The target was the beta-lactamase-inhibitor-like PepSY-like domain-containing protein from Bacteroidota.

Target sequence: MNDKKNILIILLLISSFCFSQSLDRKTISKKHEINRSIEPEVRGIEVKNIIYYIENDLQTLKAFEKGKVKWETNVIKILGKPKIGKPEIRALQYNNLTITISYGKHDFAVVNIETGEIKFHGAD

Starting minibinder: QEEKKFRLRFYYNDALAYLRQGGKSEYYDADYIKKKLIKAYEKYRKYLPDEEVEAIRKLVEEVKKL

All structures and effects on binding were computed, not measured.

The first design paired the binder mutations p.Phe6Met and p.Tyr32Lys. Phe6, in the first helix, had rested on target strand residues Ala91, Leu92, Gln93, Thr100, Ile101, Ser102 and Phe108. Tyr32, in the second, had touched target Lys105 and hydrogen-bonded to His106. Predicted affinity decreased. No reliable pose emerged, and the loss of either ring could have been responsible.

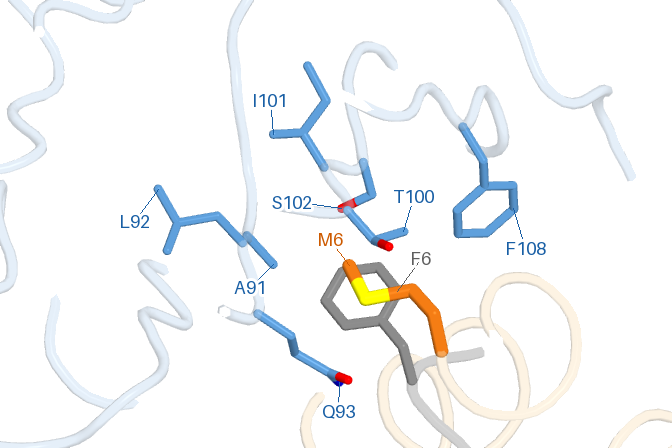
The p.Phe6Met site near target Gln93, Thr100 and Phe108, with the old side chain gray, the new one orange and target residues blue. Each close-up shows one of several predicted models, with close polar atoms joined by dashes; the description keeps to bonds found in a majority of the models.

Next came p.Leu16Asp and p.Tyr27Phe. The binder's Leu16 had lain against target Ile38, while its loop residue Tyr27 had touched target Lys86 and hydrogen-bonded to Glu88. This design was predicted to bind worse. Its placement was uncertain, but a charge facing isoleucine and a missing hydroxyl were both plausible costs.

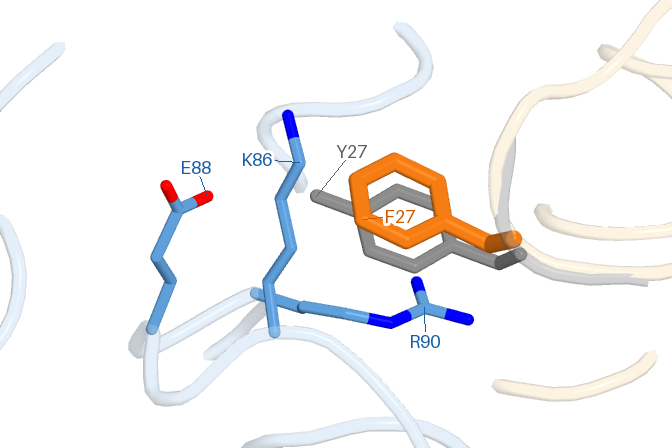
The p.Tyr27Phe variant overlaid on the earlier pose, with target Lys86, Glu88 and Arg90.

The mutations p.Phe6Leu and p.Glu26Leu replaced the ring on the target's strands and a loop glutamate paired with target Lys86. Predicted affinity decreased sharply. Without a dependable pose, the effects of reduced packing and lost charge could not be told apart.

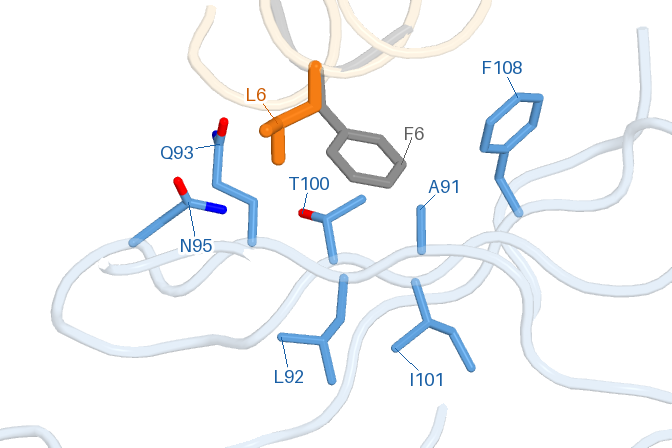
The p.Phe6Leu variant overlaid on the earlier pose, with target Gln93, Thr100 and Phe108.

On its own, p.Tyr27Glu exchanged the tyrosine that had met target Lys86 and Glu88. The design was predicted to bind better and became the template. Binder Glu27 took over the salt bridge to target Lys86 from Glu26, and its backbone hydrogen-bonded to target Lys105. A negative charge probably suited this largely basic patch.

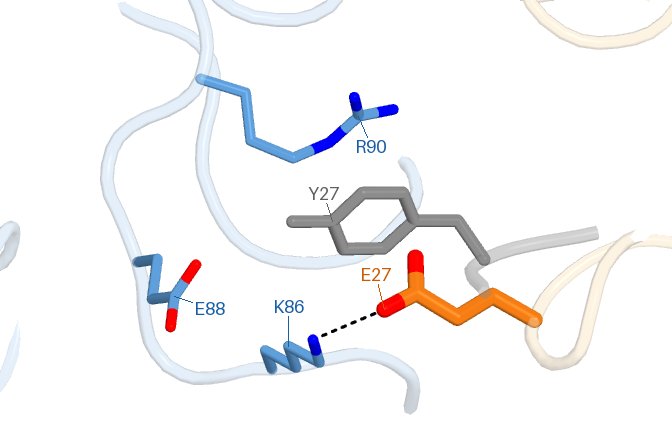
The p.Tyr27Glu site with target Lys86, Glu88 and Arg90.

In that template, p.Phe10Asn and p.Leu16Phe altered a ring lying on target Arg90, Ser102 and Phe108, and the leucine beside target Ile38. A large decrease in predicted affinity followed. Binder Asn10 hydrogen-bonded to target Ser102 and the Lys105 backbone, and Phe16 still reached target Ile38. The new bonds may have been poor compensation for aromatic packing, although Phe16 could also have contributed.

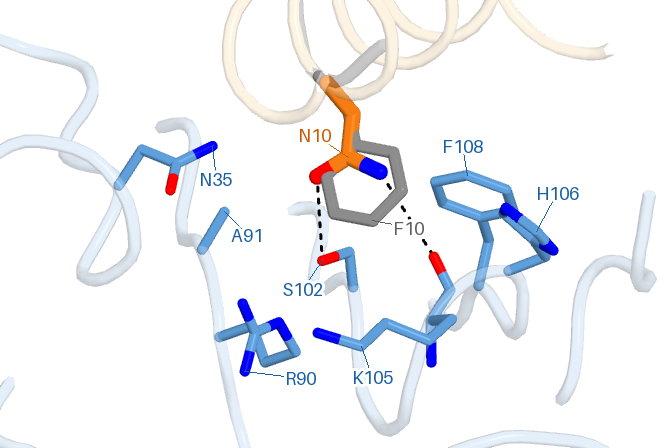
The p.Phe10Asn site with target Arg90, Ser102, Lys105 and Phe108.

The same ring was changed by p.Phe10Ser, together with p.Asn13Val at a residue that had touched target Asn35 and Ile38. The design was predicted to bind much worse. It had no well-defined pose; serine presumably left much of the ring's space empty, and valine's share was unknown.

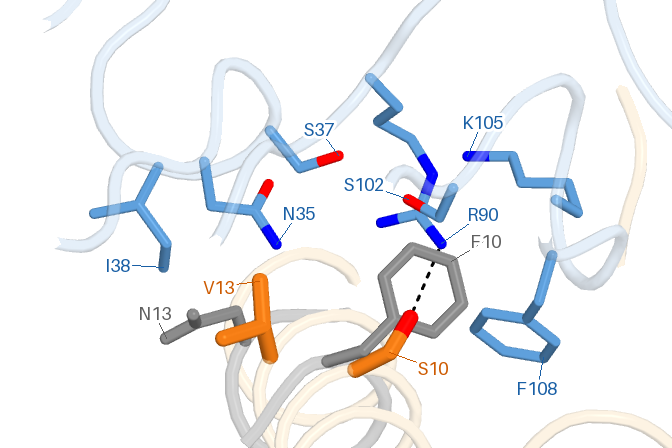
The p.Phe10Ser and p.Asn13Val sites with target Asn35, Ile38, Arg90 and Phe108.

The mutations p.Lys4Tyr and p.Gln21Arg affected first-helix residues with no lasting target contact. Predicted affinity increased, and both entered the template. Binder Tyr4 made no consistent contact and Arg21 only grazed target Ser37, so neither directly explained the gain. Elsewhere, binder Arg7 and Tyr44 added contacts with target Asp124, and binder Lys36 with target His106.

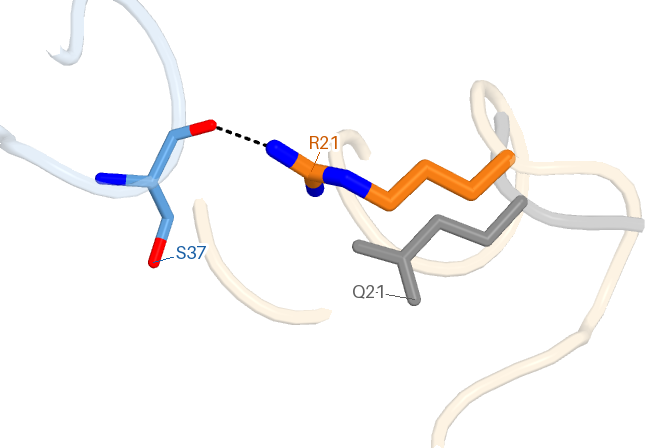
The p.Gln21Arg site with target Ser37.

With p.Phe6Ala, the ring spanning the target's strands was cut back to a methyl group. This design was predicted to bind worse. Binder Ala6 touched only target Gln93 and Thr100, adding a backbone hydrogen bond to the former. As a lone mutation, it suggested that the ring's broad coverage mattered.

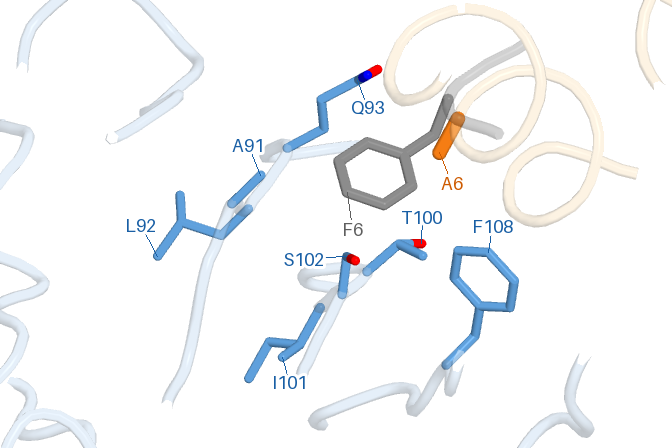
The p.Phe6Ala site with target Gln93, Thr100, Ser102 and Phe108.

Another design combined p.Arg7Lys and p.Ala17Ile. Binder Arg7 had touched target Phe108, hydrogen-bonded to the His121 backbone and formed a salt bridge with Asp124; binder Ala17 had sat against target Ser37. Predicted affinity decreased greatly. Lys7 kept the salt bridge but lost the hydrogen bond. Ile17 reached target Ile38 as binder Leu16 lost contact with it, suggesting crowding as a second possible cost.

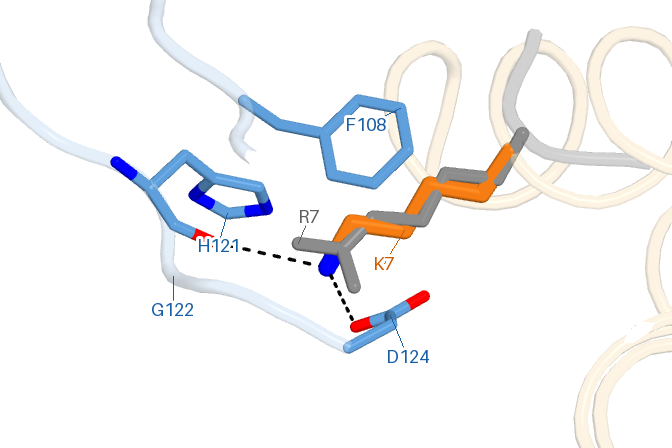
The p.Arg7Lys site with target Phe108, His121 and Asp124.

The pair p.Asp14Asn and p.Lys36Tyr replaced an aspartate that had formed a salt bridge with target Arg90, and a second-helix lysine that had contacted target His106 and the Asp124 backbone. The design was predicted to bind better and became the template. Binder Asn14 merely brushed target Asn35 and Ser37, while Tyr36 lay against target His106 and Asp124 and hydrogen-bonded to the histidine. Tyrosine's combination of ring and hydroxyl may have helped, but neither mutation was tested alone.

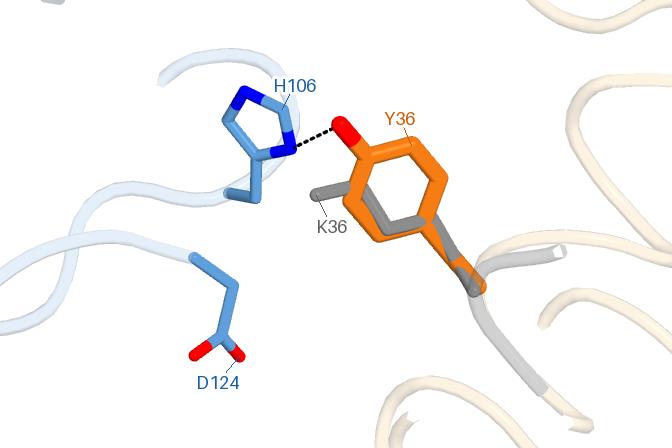
The p.Lys36Tyr site with target His106 and Asp124.

Then p.Glu27Leu removed a carboxylate that now paired with target Arg90, though it also lay near the like-charged Glu88. Predicted affinity decreased. Binder Leu27 only rested against target Arg90, and the backbone bond to target Lys105 was gone. These polar attractions apparently outweighed any repulsion.

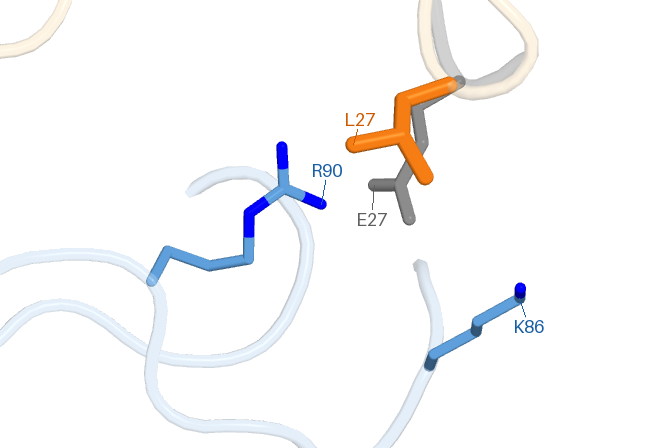
The p.Glu27Leu site with target Lys86 and Arg90.

The mutations p.Phe6Gln and p.Arg7Val changed the ring on the target's strands and the arginine holding target His121 and Asp124. The result was predicted to bind far worse. No trustworthy pose was found, perhaps because aromatic packing and a salt bridge were removed together.

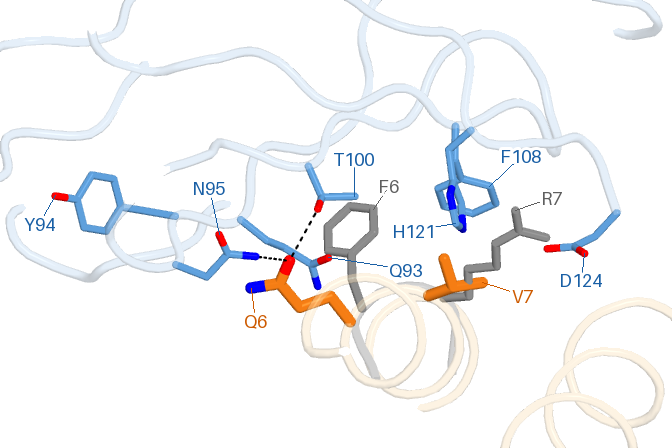
The p.Phe6Gln and p.Arg7Val sites with target Gln93, Phe108, His121 and Asp124.

In p.Arg20Pro with p.Glu27Tyr, the outgoing residues were a first-helix arginine skimming target Ile38 and the glutamate paired with target Arg90. Predicted affinity decreased steeply. Binder Pro20 had no persistent contact, while Tyr27 hydrogen-bonded to target Arg36 and Glu88 but could form no salt bridge. Proline, which lacks a backbone amide hydrogen, may also have disturbed the helix.

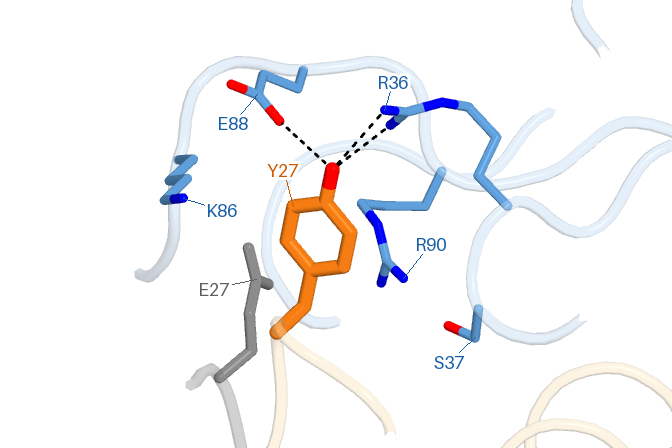
The p.Glu27Tyr site with target Arg36, Lys86, Glu88 and Arg90.

A further design carried p.Arg9Tyr and p.Glu27Asn, at residues that had hydrogen-bonded to target Gln93 and paired with target Arg90, respectively. It was predicted to bind worse. Binder Tyr9 found no regular partner, and Asn27 offered target Arg90 a neutral hydrogen bond in place of the salt bridge. Either loss could have mattered.

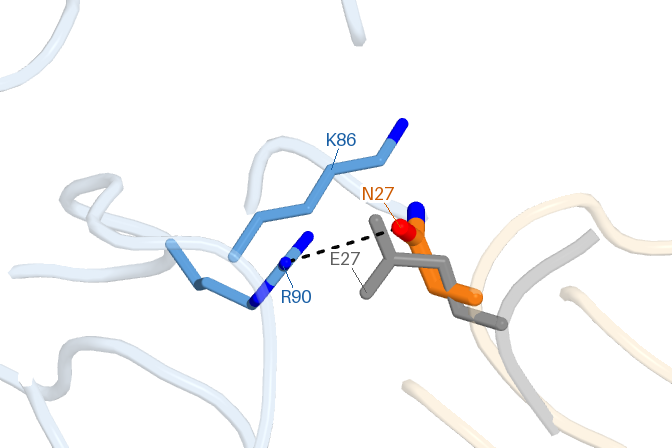
The p.Glu27Asn site with target Lys86 and Arg90.

With p.Phe6Asp and p.Arg7Leu, the binder's contacts to the target's strands and to His121 and Asp124 were again altered together. There was a large decrease in predicted affinity. The pose was unresolved, but burying a carboxylate and removing the arginine were both likely to be costly.

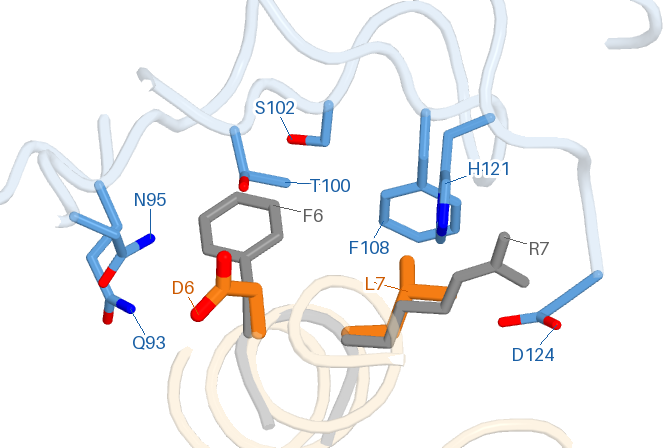
The p.Phe6Asp and p.Arg7Leu variant overlaid on the earlier pose, with target Thr100, Phe108, His121 and Asp124.

The mutations p.Asn13Ser and p.Ala17Leu changed residues that had touched target Asn35 and Ile38, and target Ser37, respectively. This design was predicted to bind much worse. Both new side chains met only target Ile38, while binder Leu16 lost that contact and Arg21 lost a hydrogen bond to the target's Ser37 backbone. Leucine may have been too bulky, though serine's effect was not separable.

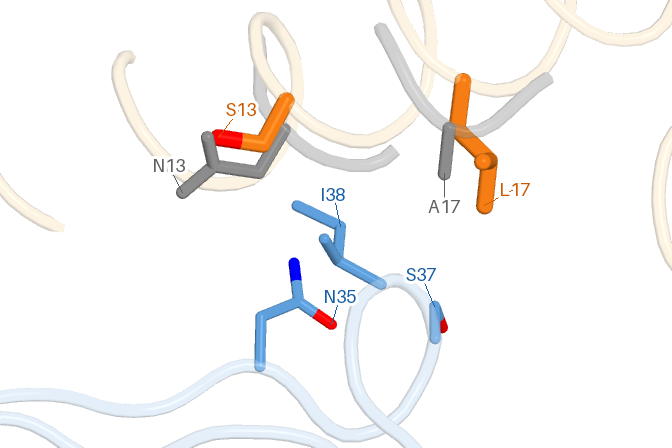
The p.Asn13Ser and p.Ala17Leu sites with target Asn35, Ser37 and Ile38.

Next, p.Phe6Tyr added a hydroxyl to the ring on the target's strands, and p.Ala17Met lengthened the residue against target Ser37. Predicted affinity decreased markedly. Binder Tyr6 no longer touched target Ala91, Ile101 or Ser102, and Met17 met target Ile38, which binder Leu16 again lost. Either site may have lacked room for the extra atoms.

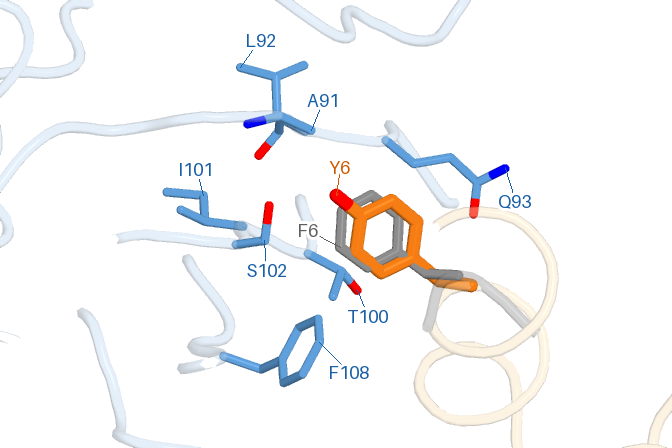
The p.Phe6Tyr site with target Ala91, Ile101, Ser102 and Phe108.

The mutation p.Ala17Asp replaced only the methyl group against target Ser37. The design was predicted to bind far worse. Binder Asp17 lay against target Ile38, and binder Arg21 lost its bond to the target's Ser37 backbone. Charge beside a hydrophobic residue may have hurt, but greater size was the feature common to every replacement of Ala17.

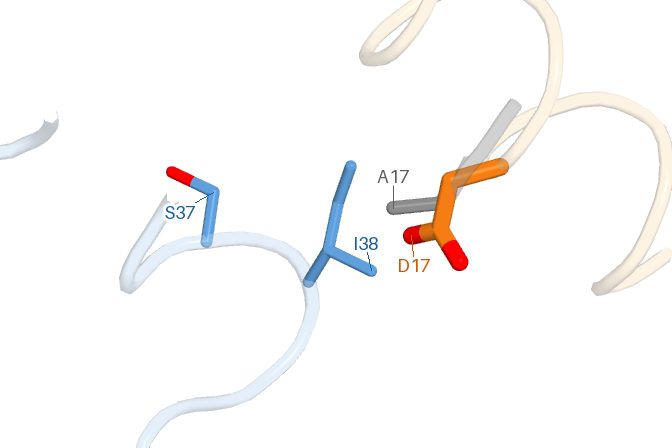
The p.Ala17Asp site with target Ser37 and Ile38.

The best design overall carried p.Lys4Tyr, p.Asp14Asn, p.Gln21Arg, p.Tyr27Glu and p.Lys36Tyr. It was predicted to bind far better than the starting minibinder, with a confidently modelled interface.

Final sequence: QEEYKFRLRFYYNNALAYLRRGGKSEEYDADYIKKYLIKAYEKYRKYLPDEEVEAIRKLVEEVKKL

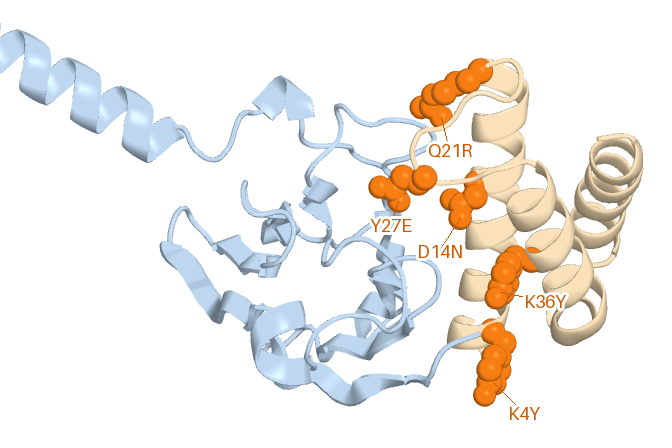
The final complex, with the target pale blue, the binder pale orange and side chains that differ from the start as orange spheres.

Against this target, the predictions favored phenylalanines at binder positions 6 and 10, covering the target's strands from Arg90 to Gln93 and from Thr100 to Phe108. Beside them, they favored Arg7 bridging target His121 and Asp124, with binder Tyr11, Tyr36 and Tyr44 also gathered around that aspartate. The target's Ser37 and Ile38 were best met by a small residue at binder position 17, flanked by Asn13 and Leu16, and target Arg90 by a negative charge at binder position 27. Single mutations supported Phe6, Ala17 and Glu27 most directly; the other preferences rested on paired mutations or modelled contacts. The predictions disfavored shrinking the two phenyl rings or making them polar, replacing Arg7, enlarging Ala17, neutralizing Glu27 and placing proline in the first helix.